# Reshaping a minibinder for a DUF385 protein

A tyrosine set among arginines on a strand is the landmark of this binding site. It belongs to the target, a DUF385 domain-containing protein from Amycolatopsis, which also offers an arginine-rich loop and a helix with a hydrophobic face. The binder is a 68-residue minibinder. All structures and binding effects described here are computed, and none has been measured.

Target sequence: MSTVEWHQPPAPLVKTLNAVLRRVLPSPLGRGVREFMLLAFAGRRTGRAYRVPVTAHRDAEGLYALTPAGWRANFRGGADVAVTYAGRTTPMRGLLVEDEAAVARTYLTRITELGLRRAGREIGLRFPAGRLPTLDEVAELARREHFGVVRLSDQT

Starting design: SMTFFEKLKRLMFRLIVAQDRAFRPRDPDDEDDGGEGNPLFNEYYAADPDEIDPEAFAALFRLAAQEQ

Predicted starting complex, target first:
Amino acid sequence: MSTVEWHQPPAPLVKTLNAVLRRVLPSPLGRGVREFMLLAFAGRRTGRAYRVPVTAHRDAEGLYALTPAGWRANFRGGADVAVTYAGRTTPMRGLLVEDEAAVARTYLTRITELGLRRAGREIGLRFPAGRLPTLDEVAELARREHFGVVRLSDQT
Amino acid sequence: SMTFFEKLKRLMFRLIVAQDRAFRPRDPDDEDDGGEGNPLFNEYYAADPDEIDPEAFAALFRLAAQEQ
């Protein structure tokens, strides 16, 4: 029953979420909001501006997004992106990770850091066996479910 | 019991996951679209230029200039 709502949420609810995040994240209140970020970029076909809210992930190399969504193709080969995170908007470079093994390692590392419950909630993964998946299992899921990683780095 | 703020964060995570799933390519080989061919993607994520702060807008302008 709940999975039906998760496939295609109501447009007014989505628009309200986006409006809230678009206002809160760049404000002083956004300094304390470390769970989410906004990615602003030009569509690679038309140049049209988009602002996509994503869950923020961070490691020693910086911020990254985990997504199965097709919009990640805008970052194939690298693309400019404005990242709003923790109350600041920073011009960055977004790079779609093309190496399937690197994608799988990134997802497995994050799943391990979050634990199964948080990974289920925050990444949207299910763990039927009730245990951490193996790297091979993550790699197979990533191919089937279109897992993707967009890494974000400061522009130099 | 969870606080209101924690419940709101969980709702936000859930909605982001649902949006991402809604825009997943149906065919594993169909990755070239970038989302722009889907009217729902434009409805959810298209931004007016004046909604983007100046630093974000400058980055997008540089991308557009590189397409020349």

Each design adds mutations to the working design, the best one so far, and is compared with it. Mutated positions are always the binder's, and the residues they contact are always the target's.

## Design 1

The mutations are Y to L at position 44 and A to E at position 59. In binder helix 3, Y44 rests against target A11 and V14 and hydrogen-bonds to the backbone of P9. A59, in helix 4, has no steady partner.

Predicted affinity is far lower, and no reliable binding pose emerges. Leucine lacks tyrosine's reach and hydroxyl, which may matter, though the new charge at 59 could also contribute.

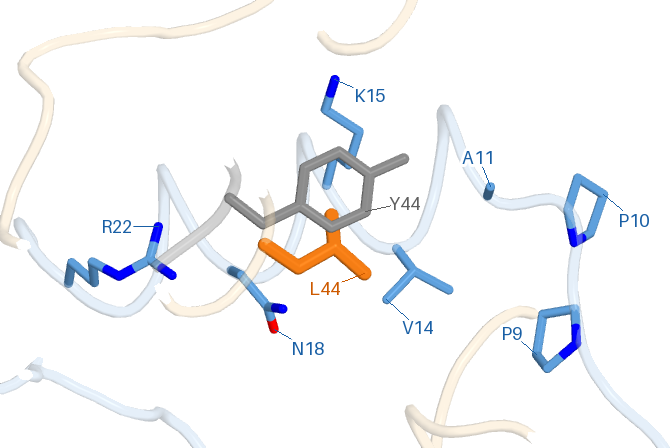
Y to L at position 44 near target P9, A11 and V14, with the old side chain gray, the new one orange and target residues blue. Only one of the repeated predictions is pictured each time, with dashes for its possible hydrogen bonds; some don't hold up in repeat predictions, and the text doesn't count them.

## Design 2

This design combines L to K at position 15, G to Y at position 34 and D to K at position 53. L15, in helix 1, lies against target L13 and L17. In the loops, the G34 backbone hydrogen-bonds to N74, while D53 makes no lasting contact.

The set is computed to be strongly unfavorable, leaving the binder's placement uncertain. Lysine probably suits the leucine patch poorly, and tyrosine may not fit where glycine does.

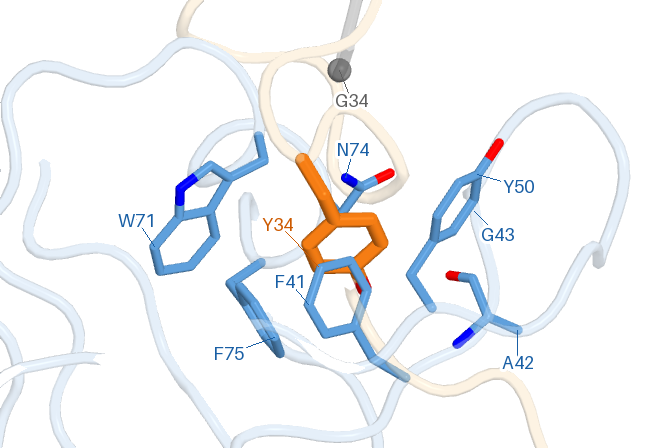
G to Y at position 34, overlaid on the earlier pose near target Y50, W71 and N74.

## Design 3

Next come D to P at position 27, Y to I at position 45 and A to E at position 46. Loop residue D27 has no regular partner. Y45, in helix 3, touches target V52 and P53 and pairs backbones with R51, while A46 meets R48 and Y50.

Predicted affinity drops steeply, and the modelled complex is too uncertain to interpret. Isoleucine branches close to the backbone and might disturb the pairing, but the other mutations could share the blame.

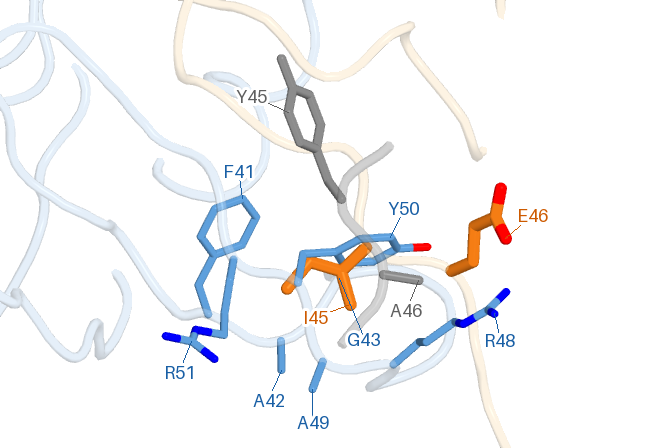
Y to I at position 45 and A to E at position 46, overlaid on the earlier pose near target R48, Y50 and R51.

## Design 4

Here the mutations are D to V at position 20, P to A at position 28 and A to W at position 46. D20, in helix 1, hydrogen-bonds to target T67. P28, in helix 2, touches H146, and A46 sits against R48 and Y50.

The combination is computed to be highly unfavorable, with no dependable pose. Valine's side chain cannot bond to T67, and tryptophan may crowd the target strand.

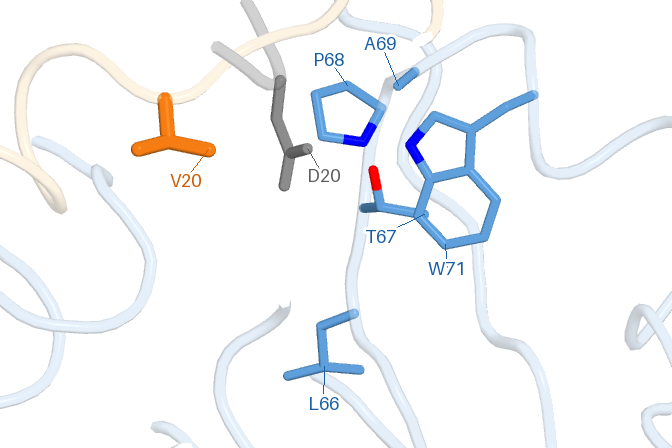
D to V at position 20, overlaid on the earlier pose near target T67, P68 and A69.

## Design 5

Two acids enter: R to E at position 21 and N to D at position 42. R21, in helix 1, hydrogen-bonds to the backbone of target G124. N42, in helix 3, touches R48 and hydrogen-bonds to Y50.

Predicted affinity is essentially unchanged, so the start remains the working design. D42 keeps the Y50 bond and adds a salt bridge to R48, while E21 loses steady contact. A gain and a loss may cancel, or both may be small.

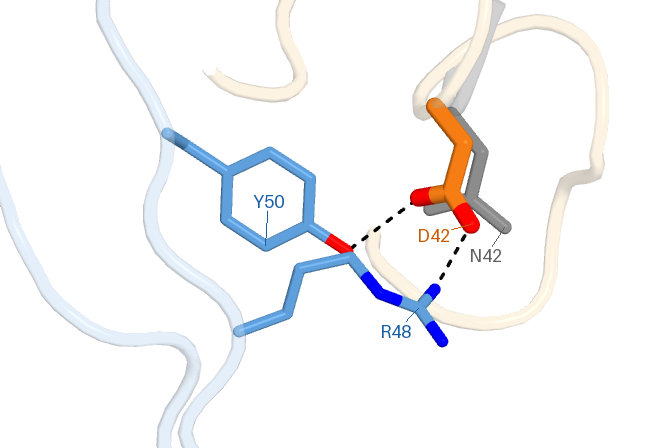
N to D at position 42 beside target R48 and Y50.

## Design 6

This design makes F to H at position 13, D to E at position 20 and N to D at position 42. F13, in helix 1, sits among target E35, F36, T55, R121 and E122. D20 bonds to T67, and N42 to Y50.

Predicted affinity is higher, and all three mutations are carried forward. H13 still lies against F36 and E122 but now hydrogen-bonds to T55, while E20 and D42 preserve their predecessors' hydrogen bonds. A polar ring plausibly suits this partly polar pocket, though its contribution is not isolated.

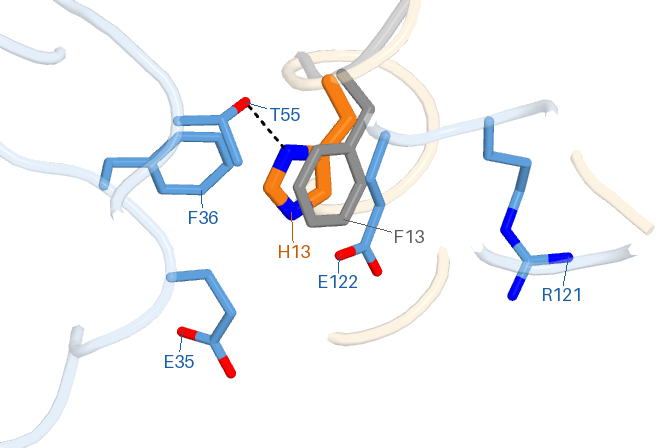
F to H at position 13 among target F36, T55 and E122.

## Design 7

The mutations are H to F at position 13, R to E at position 21 and D to N at position 42. H13 bonds to target T55, R21 to the G124 backbone and D42 to Y50. R21 also forms a salt bridge with E145.

Together they are computed to be very unfavorable. The binder shifts: F13 touches only R121 and E122, E21 moves to Q8, and N42 keeps Y50 but leaves R48. Since design 5 tolerates E21, the reversions at 13 and 42 seem the likelier cause.

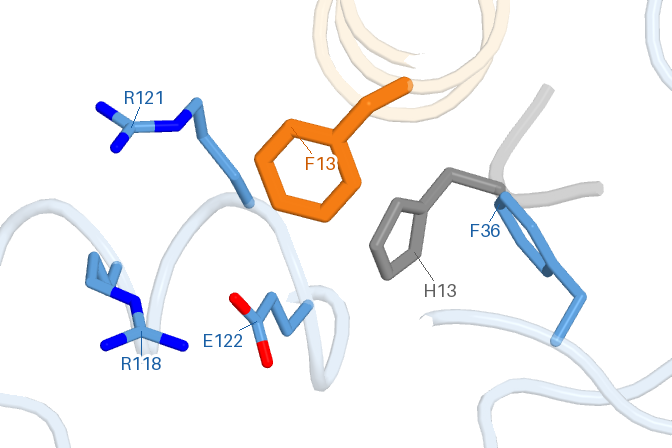
H to F at position 13 near target F36, R121 and E122, with the old binder overlaid on the new pose.

## Design 8

Helix 1 receives M to I at position 12, V to I at position 17 and R to E at position 21. M12 nestles against target L17, L21 and F36, V17 touches G124, and R21 engages G124 and E145.

The trio is computed to be favorable and becomes part of the working design. I12 keeps the same partners, I17 extends to E122 and I123, and E21 has no stable contact. Fuller hydrophobic packing may outweigh the lost arginine interactions, perhaps helped by a new salt bridge from binder E31 to target R76.

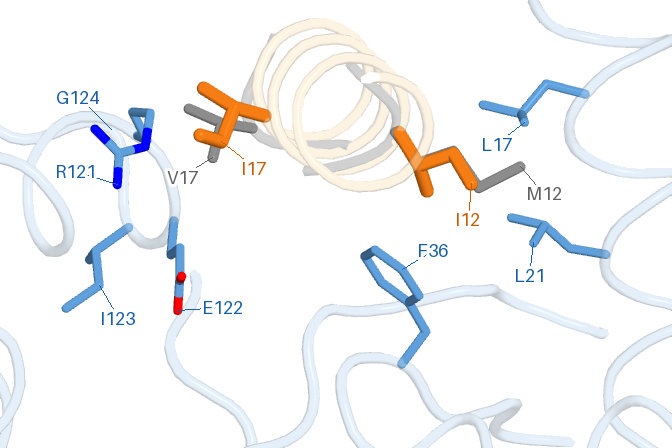
V to I at position 17 and M to I at position 12 near target L17, L21, F36 and I123.

## Design 9

Three loop residues change: E to Y at position 36, A to W at position 47 and D to E at position 50. E36 hydrogen-bonds to the backbone of target R44, R45 and T46 and to the T46 side chain. A47 pairs backbones with A49, and D50 forms salt bridges with R22 and R51.

Predicted affinity is much lower. Y36 bonds to W71 and N74 instead, W47 retains its backbone pairing, and E50 loses the salt bridges. The target loop probably prefers a carboxylate, which can accept several backbone hydrogen bonds at once, though the losses at 50 may also count.

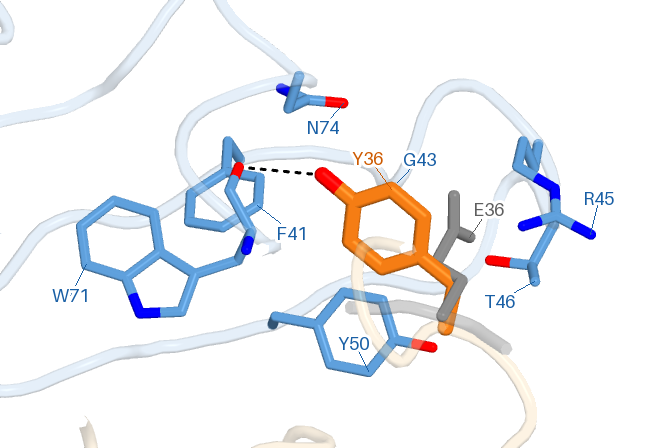
E to Y at position 36 near target R45, T46, W71 and N74.

## Design 10

This design pairs F to L at position 5 with D to E at position 32. F5, in helix 1, makes no consistent target contact. D32, in helix 2, forms a salt bridge with R45.

The pair is computed to be about neutral and is not kept. L5 remains uninvolved, while E32 turns to R72 and R76, apparently trading one arginine patch for another.

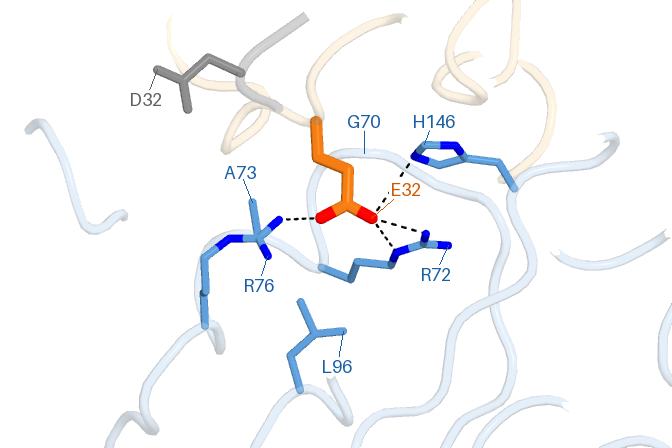
D to E at position 32 near target R72 and R76, with the old binder overlaid on the new pose.

## Design 11

Now come L to K at position 15, D to E at position 50 and E to F at position 51. L15 contacts target W6, P9, L13 and L17. D50 pairs with R22 and R51, and its loop neighbor E51 only grazes T16 and A19.

Predicted affinity falls sharply, and the binder has no well-defined position. Lysine at 15 also appears in design 2, which casts suspicion on a charge in this hydrophobic patch, although neither design tests it alone.

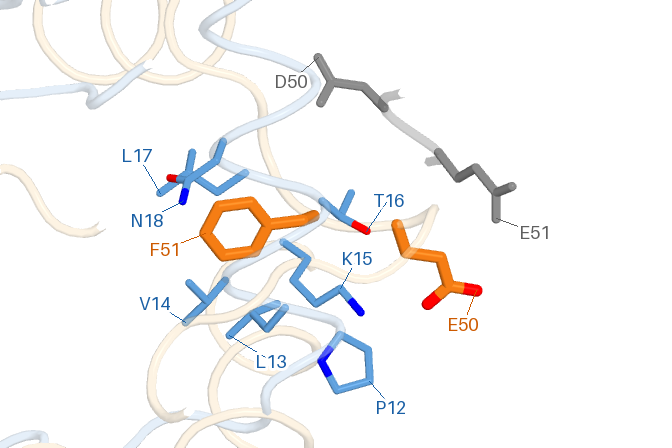
D to E at position 50 and E to F at position 51, overlaid on the earlier pose with target P12 through N18.

## Design 12

The mutations are R to Q at position 10, E to L at position 36 and Y to I at position 45. R10, in helix 1, lies against the like-charged target R121. E36 grips the loop from R44 to T46, and Y45 covers Y50, V52 and P53.

This set is computed to be markedly unfavorable. In a shifted pose, Q10 stays by R121, L36 merely brushes R48 and Y50, and I45 retains only Y50. Losing the loop and strand hydrogen bonds likely outweighs any relief of charge repulsion.

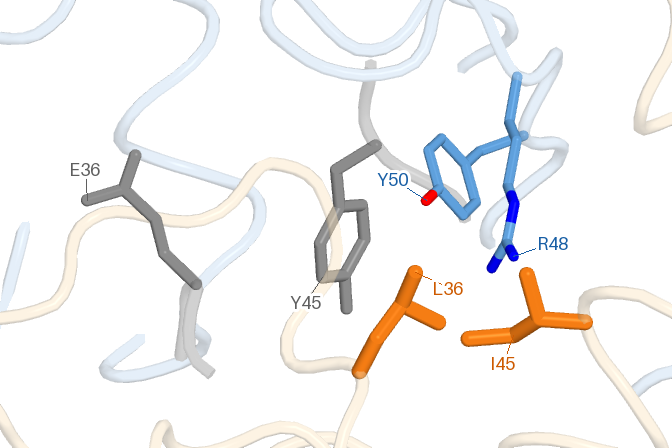
E to L at position 36 and Y to I at position 45 near target R48 and Y50, with the old binder overlaid on the new pose.

## Design 13

This design tries E to W at position 31, Y to Q at position 45 and A to V at position 46. E31, in helix 2, touches target A73 and forms a salt bridge with R76. Y45 lies along the strand from Y50 to P53, and A46 touches Y50.

Predicted affinity is lower, and the binder moves. W31 meets R72 and H146, Q45 keeps only Y50, and V46 gains backbone pairing with A49. That pairing may partly offset the lost tyrosine contacts.

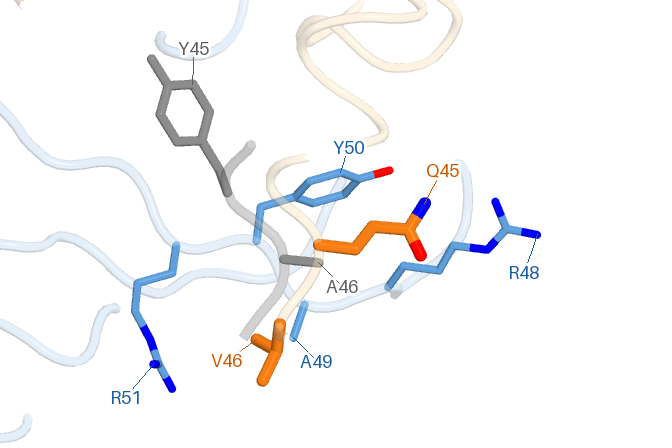
Y to Q at position 45 and A to V at position 46 along target R48 through R51, with the old binder overlaid on the new pose.

## Design 14

Here D to E at position 32 accompanies P to V at position 49. D32 forms its salt bridge with target R45, while loop residue P49 has no steady partner.

Predicted affinity is higher, and the working design takes both mutations. E32 pairs with R76, the V49 backbone hydrogen-bonds to R22, and binder D50 moves its salt bridge from R22 to R23. Because E32 brings no evident gain in design 10, removing proline may be what helps, by letting the loop settle against the target helix.

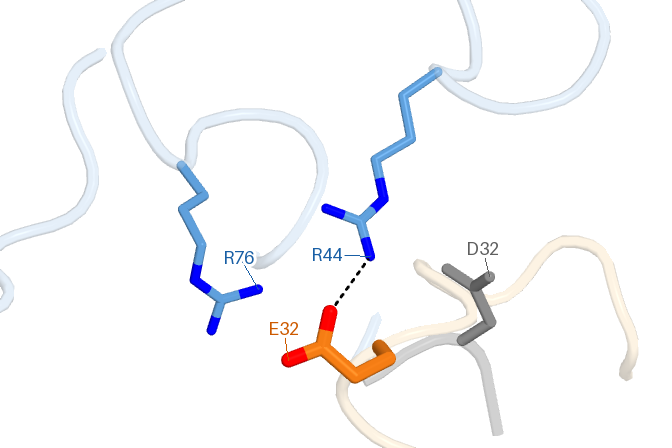
D to E at position 32 near target R44 and R76, with the old binder overlaid on the new pose.

## Design 15

The mutations are E to D at position 21, E to W at position 43 and Y to W at position 45. E21 now touches target W6. In helix 3, E43 rests on K15, and Y45 on V52 and P53.

They are computed to be strongly unfavorable, and no trustworthy pose results. Two bulky rings may overcrowd helix 3 where it meets the target.

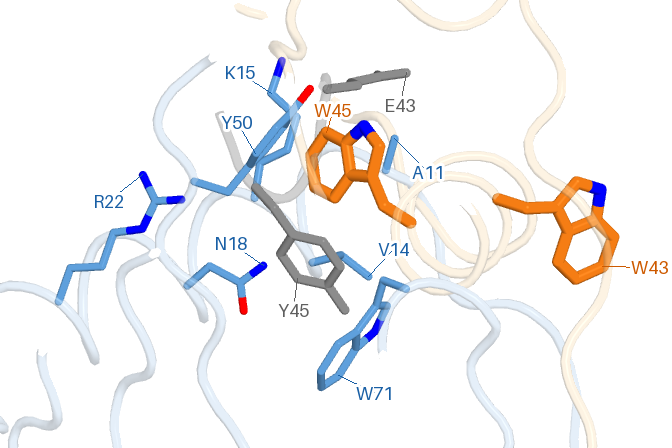
Y to W at position 45 and E to W at position 43, overlaid on the earlier pose near target K15, R22 and Y50.

## Design 16

This design combines E to L at position 32, F to P at position 57 and L to M at position 60. E32 pairs with target R76. In helix 4, F57 contacts T16 and V20, and L60 contacts L13, T16 and L17.

Predicted affinity is far lower, with the binding arrangement unresolved. Proline probably disrupts helix 4, and leucine at 32 cannot form a salt bridge.

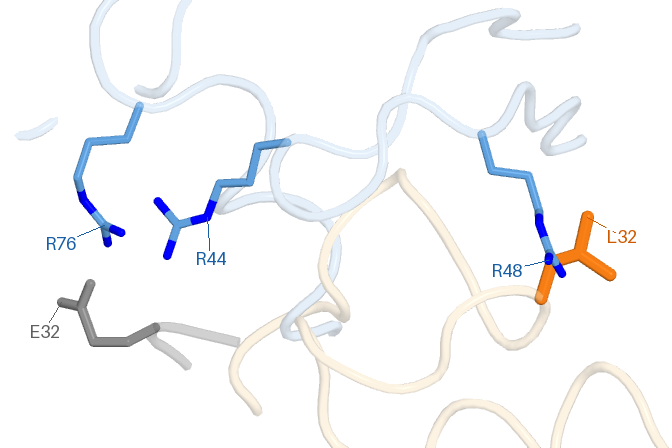
E to L at position 32, overlaid on the earlier pose near target R44, R48 and R76.

## What the predictions favor

Design 14 is the best overall, with far higher predicted affinity than the start. It accumulates the mutations of designs 6, 8 and 14.

Final design: SMTFFEKLKRLIHRLIIAQEEAFRPRDPDDEEDGGEGNPLFDEYYAADVDEIDPEAFAALFRLAAQEQ

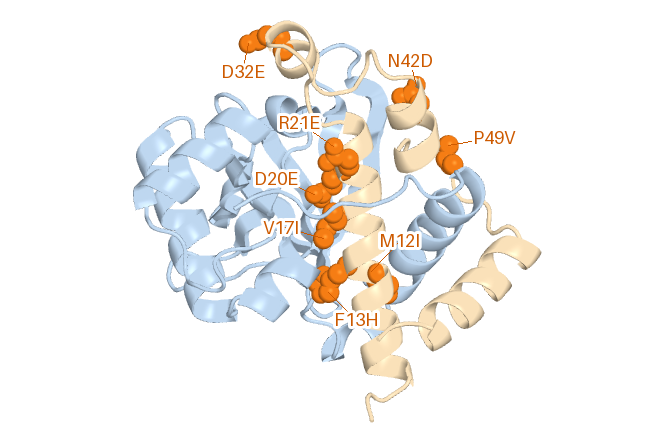
The final complex, with the target pale blue, the binder pale orange and side chains that differ from the start as orange spheres.

Along binder helix 1, the predictions favor aliphatic side chains at 12, 15, 16 and 17, facing target L13, L17, L21, F36 and I123. Hydrogen-bonding residues complete that face, with histidine at 13 for T55 and glutamate at 20 for T67. Binder F57 and L60 add hydrophobic cover along the target helix.

Toward the target's basic surface, the favored residues are acids: at 31 and 32 for R76, at 42 for R48, at 50 for R23, and at 36 for the loop backbone from R44 to T46. Tyrosines at 44 and 45, alanines at 46 and 47 and valine at 49 suit the stretch whose backbone bonds to the target's strand and helix.

Because the mutations come in groups, individual cautions remain inferences. The predictions argue against a charge at 15, losing the carboxylate at 20 or 36, replacing either tyrosine, adding bulk at 34, 46 or 47, and placing proline within helix 4.